A minibinder against the DjlA N-terminal domain

The starting design was an 86-residue minibinder that laid one strand alongside a short strand of its target and rested three helices against the neighbouring helical surface. That target was a bacterial co-chaperone DjlA N-terminal domain-containing protein.

Target sequence: MLSEEKKILLLLHLIIFNYHGLDESERKLLIDLAAKHDAEEELTWAYSMMGNDYYSSHENIHNWFNERIKEIGTEKKLSYLSTVWQASVSKGFISEMEATAMLKIAHNWGIQKELLTLIRKK

Starting binder: MSRRRRYELPVRINGRDVTLRVELSEEEVDRLLDMSDDEVERYADALADDDSYDEVLDDPGGRALFAIAAMADGALSELRRLRRRR

In silico complex, binder last:
Amino acid sequence: MLSEEKKILLLLHLIIFNYHGLDESERKLLIDLAAKHDAEEELTWAYSMMGNDYYSSHENIHNWFNERIKEIGTEKKLSYLSTVWQASVSKGFISEMEATAMLKIAHNWGIQKELLTLIRKK
Amino acid sequence: MSRRRRYELPVRINGRDVTLRVELSEEEVDRLLDMSDDEVERYADALADDDSYDEVLDDPGGRALFAIAAMADGALSELRRLRRRR
Repeated sequence: MLSEEKKILLLLHLIIFNYHGLDESERKLLIDLAAKHDAEEELTWAYSMMGNDYYSSHENIHNWFNERIKEIGTEKKLSYLSTVWQASVSKGFISEMEATAMLKIAHNWGIQKELLTLIRKK
Repeated sequence: MSRRRRYELPVRINGRDVTLRVELSEEEVDRLLDMSDDEVERYADALADDDSYDEVLDDPGGRALFAIAAMADGALSELRRLRRRR
């Protein structure tokens, strides 16, 4: 897996989970995700992009993704968001704010229909 | 105008026990419990439509409605049950 793909994966999980601040189970999930993909350096980088204040970093992170969405095909975009959705399910709790953040990202990437189809399947 | 309260709704998603965390006013709960299955599907379809997307997510209950509509198996039933206790 390329380092940029690892960065996309980890930053995406971090910004969606950190809407209300990360709890202990979410921090563990991120550590485990990074270990699974040999992406510990990319997780450290993702925390540096987020900084201390979610709201002040949000536009910078949004712009970082926007610069790269032209290079990410629809299947890969959907795969990244699907991975976050499955992680949300596996951690045993989902907030409306996490689901909303995921939908807003999907809309910005032009794949909201595909994501909603995937989420609504049982 | 009632304040929003936190609800934790135990549901099943993909064979797993998951807790949905939503904040709803009493008016939003009443609205959700009055929705038919067809209304829930239309709400979920509106989230996919570019023309309706911003209105749905900017509605005061839109995020809660999205969470329930998107994950609908049992969430409304649990909300009815919790309302009876209060």

The binder's T19 and R21 made backbone hydrogen bonds to target G92, I94 and E96. Binder I13, V18 and M71 covered a hydrophobic patch around target W85, V89 and I94, while binder Y53, L57 and F66 gathered around target L103. Acidic binder residues paired with target R120 and K122. All structures and binding effects here were predicted by computation, and none was measured. Each variant was built on the baseline, the best design up to that point.

1. V22->L/E23->N was evaluated for its effect on binding, and the prediction was favorable. Both positions lay on the binder's second strand, beside target E96. N23 kept the backbone hydrogen bond to that glutamate, while L22 made less contact with it than valine had. Removing a negative charge near an acidic residue may have helped, but neither mutation was tested alone. Both entered the baseline.

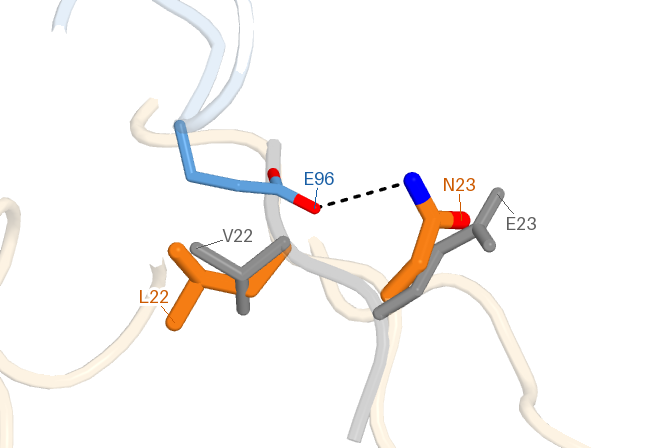
V22->L/E23->N beside target E96, with old side chains in gray, new ones in orange and the target in blue. Throughout, dashed lines are the polar contacts of just the one model drawn; the description keeps to bonds found in a majority of the models.

2. The next change was A48->R, and the predicted outcome was a decline in binding. In the second helix, alanine had touched target K113 and made a backbone hydrogen bond to target Q112. Arginine reached target L116 but brought its positive charge close to target R120, and binder D50 lost its hydrogen bond to target Q112. Repulsion from this basic surface plausibly outweighed the added packing.

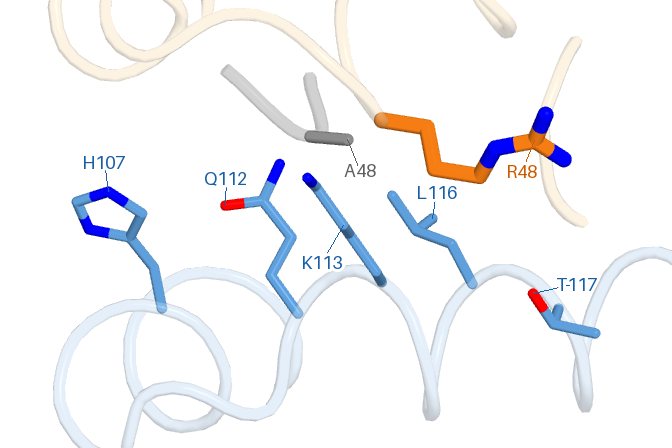
A48->R with target H107, Q112, K113, L116 and T117.

3. In the M35->F variant, predicted recognition of the target was intact. Neither side chain made lasting contact with the target from this loop, so the aromatic ring presumably had nothing to engage. The baseline kept methionine.

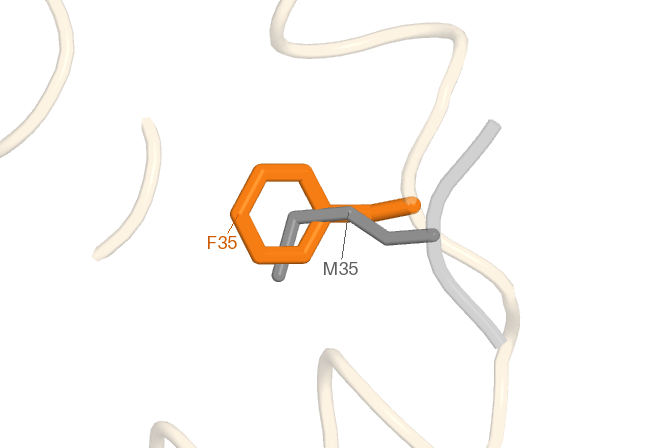
M35->F, with no target residue near enough to be drawn.

4. Let's talk about T19->N/F66->W. It left predicted binding about the same. On the second strand, N19 gave up contact with target F93 but kept the backbone pairing, which does not directly involve the side chain. In the fourth helix, tryptophan covered target A99, L103 and L116 as phenylalanine had, and added a hydrogen bond to the A99 backbone. Gains and losses may have cancelled, and neither mutation was kept.

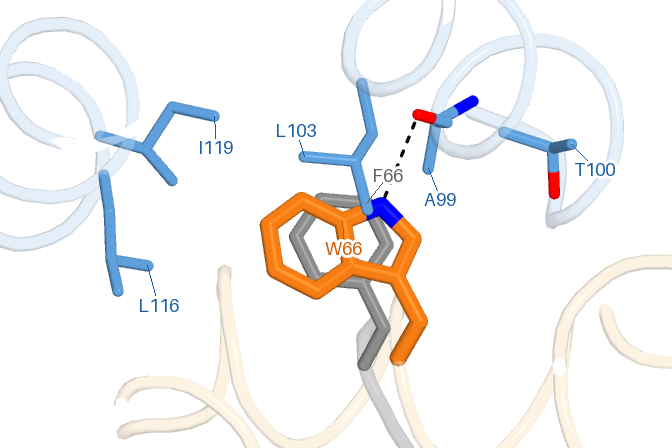
F66->W among target A99, T100, L103, L116 and I119.

5. For A70->L, the computed binding outlook was neutral. Alanine in the fourth helix had only grazed target I119 and R120, whereas leucine settled against I119. There seemed to be room for a larger hydrophobic group, but filling it brought no clear benefit, and alanine stayed.

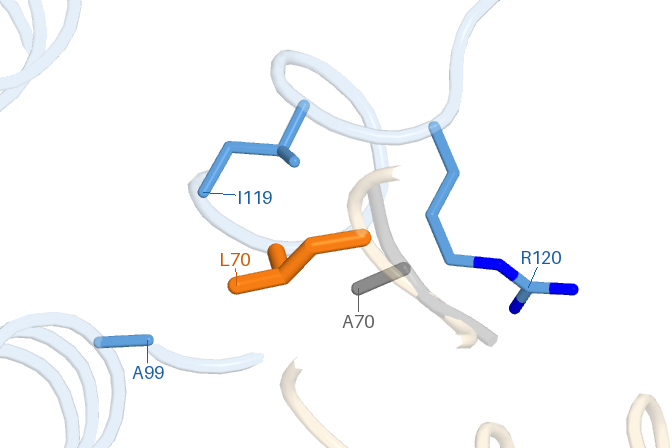
A70->L near target A99, I119 and R120.

6. I13->A was evaluated next, and the predicted effect was neutral. Trimming this first-strand residue removed most of its packing against target W85 and V89. Its binder neighbour N14, however, gained hydrogen bonds to target W85, Q86 and the L118 backbone, which may have compensated. The baseline was unchanged.

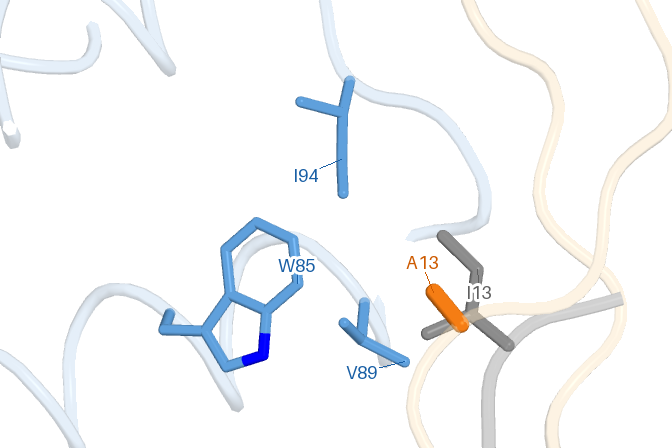
I13->A facing target W85, V89 and I94.

7. The binder then received R63->N, with no real change in predicted binding. In the baseline, this fourth-helix arginine lay against target T100. Asparagine hydrogen-bonded to that threonine and also touched target E96, while binder L57 lost contact with target L103. The shorter polar residue appeared to be an even trade and was not adopted.

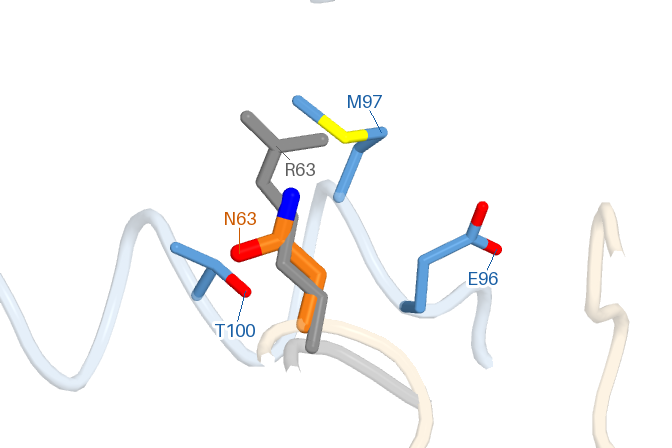
R63->N with target E96, M97 and T100.

8. In the D50->A variant, modelled recognition of the target held steady. This loop aspartate had hydrogen-bonded to target H107 and Q112, which a methyl group cannot do. Its neighbours may have made up the difference: binder D49 gained a salt bridge to target K113, and binder D51 a backbone hydrogen bond to target H107. The baseline retained aspartate.

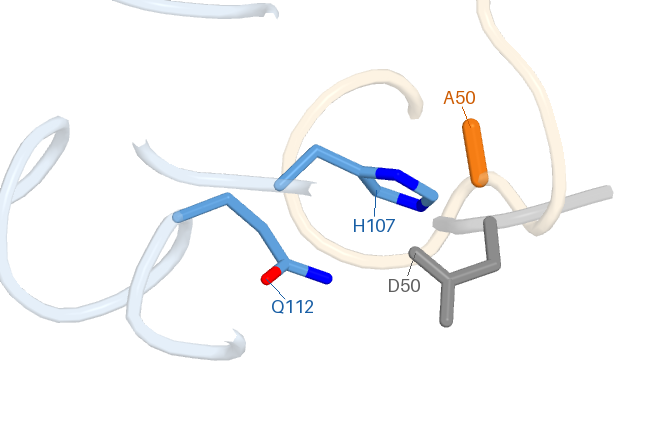
D50->A beside target H107 and Q112.

9. Now consider A67->I. It was predicted to help binding. From the fourth helix, alanine had touched only target E96, and isoleucine extended that contact to A99. Binder L20 and L22 also settled against target I94 and E96, respectively, although binder E41 lost its salt bridge to target R120. The larger hydrophobic side chain probably tightened the junction of helix, strand and target. It was carried forward.

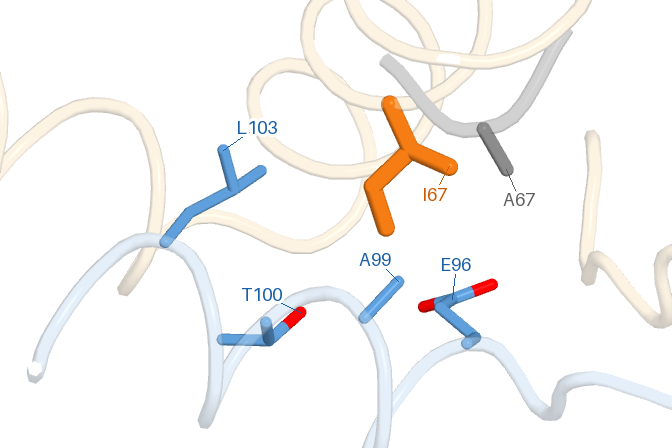
A67->I with target E96, A99, T100 and L103.

10. For E41->K, the expected effect on binding was neutral. Lysine in the second helix kept the backbone hydrogen bond to target R120 and lay against it, despite their like charges. The glutamate had no salt bridge in this baseline, which may explain why reversing its charge cost so little. The mutation was not kept.

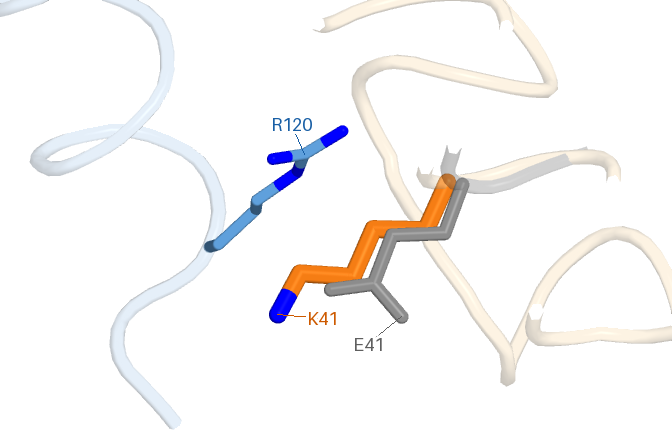
E41->K next to target R120.

11. I13->V was assessed, and the computed call was favorable. Valine preserved the first strand's packing against target W85 and V89 and added Q86. Nearby, binder R12 met target K122, binder G15 paired with that lysine's backbone, and binder V18 reached target S88. Valine may have been small enough to let the strands settle while holding the patch that alanine had largely released. It joined the baseline.

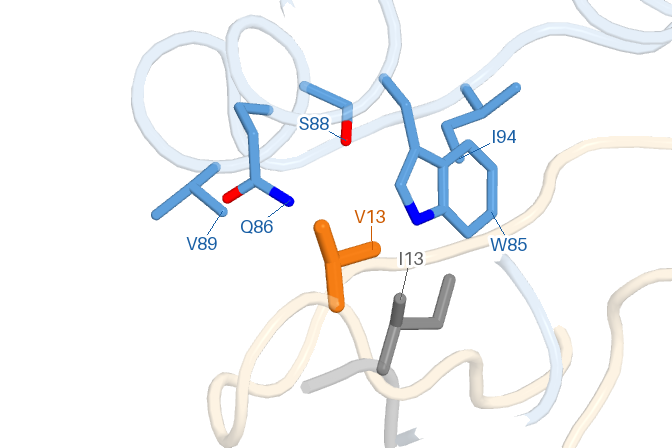
I13->V among target W85, Q86, S88, V89 and I94.

12. A double change, A70->W/M71->V, was made in the fourth helix, and predicted binding declined. Where alanine had made only glancing contacts, tryptophan spread across target W85, A99, M102, L103, L115, L116 and I119. Methionine had already covered target W85, A99, L103 and I119, and valine kept only W85. Binder G15 also lost its backbone pairing with target K122. The bulky ring may have displaced its neighbours, or methionine's reach may have been missed; this variant could not separate the two.

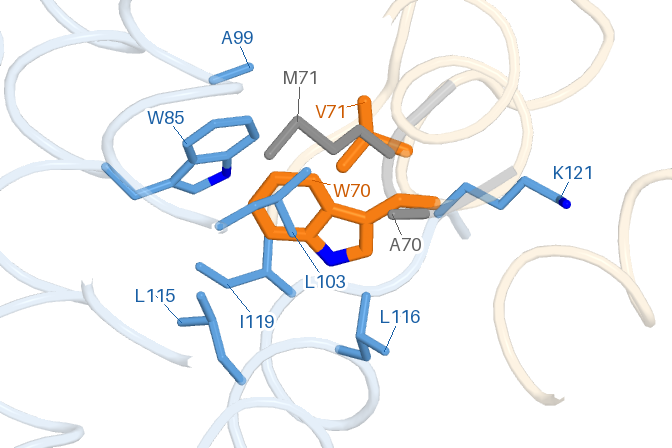
A70->W/M71->V with target W85, A99, L103, L115, L116, I119 and K121.

13. In the L22->A/L57->V variant, predicted recognition of the target was far poorer. On the second strand, alanine all but lost leucine's contact with target E96. In the third helix, valine still touched target K104 but no longer reached L103. Binder V18 and L20 also came away from target S88 and I94. Shortening two leucines probably loosened separate parts of the interface, though the loss could not be assigned to either alone.

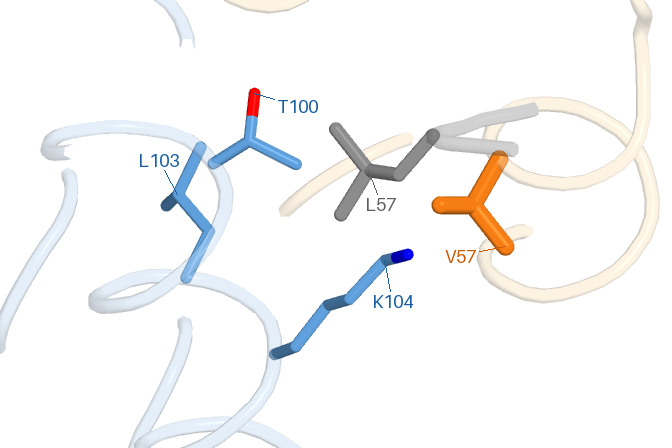
L57->V near target T100, L103 and K104.

14. Let's turn to R63->S. It hurt predicted binding. In this baseline, the arginine lay against target E96 and M97 and formed a salt bridge with E96. Serine offered only a hydrogen bond to that glutamate. Asparagine had been tolerated earlier, when there was no such bridge to lose, so the cost may reflect the changed setting as well as serine's short reach. Arginine stayed.

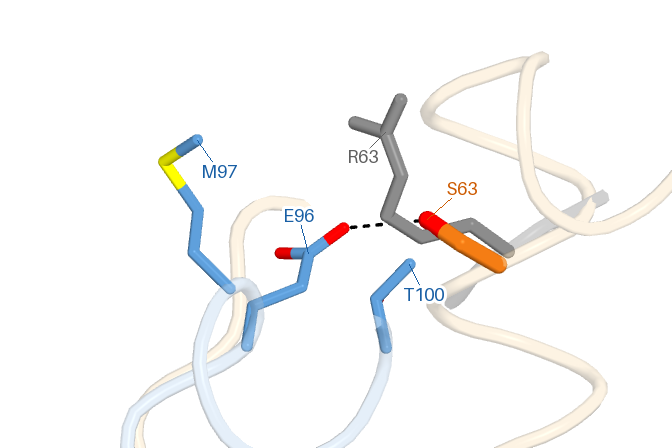
R63->S with target E96, M97 and T100.

15. For L57->M, the modelled binding outlook was negative. Methionine kept the third helix in contact with target K104 but exchanged L103 for T100. Farther away, binder V13 lost target V89, and binder R12 and G15 lost target K122. Like valine before it, methionine failed to hold target L103, suggesting that leucine's shape mattered beyond its being hydrophobic. Leucine was retained.

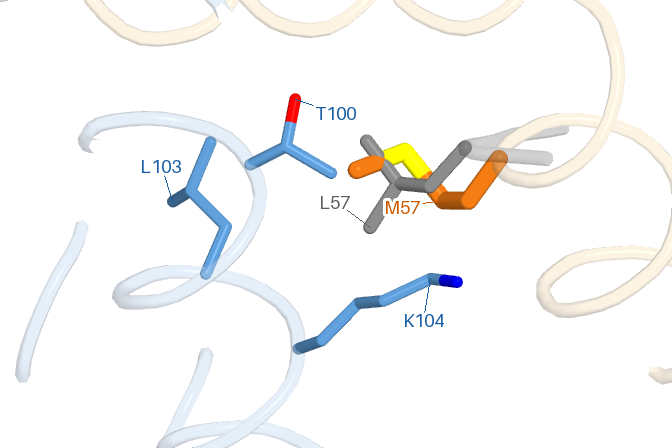
L57->M near target T100, L103 and K104.

16. D73->K was evaluated, and the prediction for binding was unfavorable. The loop aspartate had formed a salt bridge with target K122, whereas lysine found no stable partner on the target. The backbone pairing between binder G15 and target K122 disappeared too, so the acid may have helped hold the target's terminal residue in place. The baseline stood.

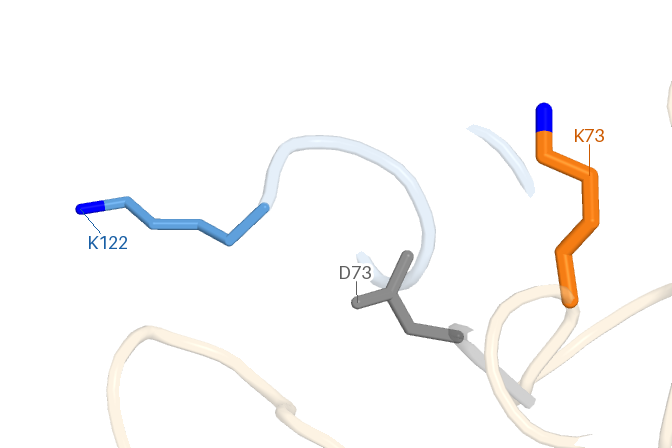
D73->K beside target K122.

The best design carried I13->V/V22->L/E23->N/A67->I. Its predicted binding was far better than that of the starting design, and its interface was modelled with confidence.

Final binder: MSRRRRYELPVRVNGRDVTLRLNLSEEEVDRLLDMSDDEVERYADALADDDSYDEVLDDPGGRALFIIAAMADGALSELRRLRRRR

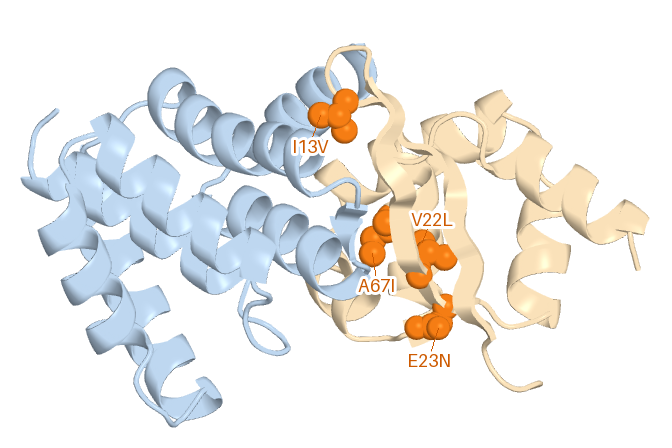
The whole final complex, with the target in pale blue, the binder in pale orange and side chains that differ from the start as orange spheres.

So what did this target want from a binder? The predictions favored a paired strand flanked by well-fitted hydrophobic side chains. Binder positions 19, 21 and 23 supplied backbone hydrogen bonds along target G92 to E96, with leucine at 22 and asparagine at 23 favored as a pair. Valine at 13 suited the patch at target W85 and V89, and isoleucine at 67 reached target A99. Binder Y53 and L57 held target L103, while the long side chain of binder M71 spanned target W85 to I119.

Around that core, the predictions favored complementary charge, most clearly arginine at binder position 63 for target E96 and aspartate at 73 for target K122. Binder E41, D45, D49 and D58 also met basic target residues, although position 41 tolerated reversal in an earlier baseline. The models argued against positive charge at 48 or 73, serine at 63, methionine at 57, shortening 22 and 57 together, and combining tryptophan at 70 with valine at 71. Added contact alone did not ensure better predicted binding, and the favored changes were modest ones that kept the strand pairing intact.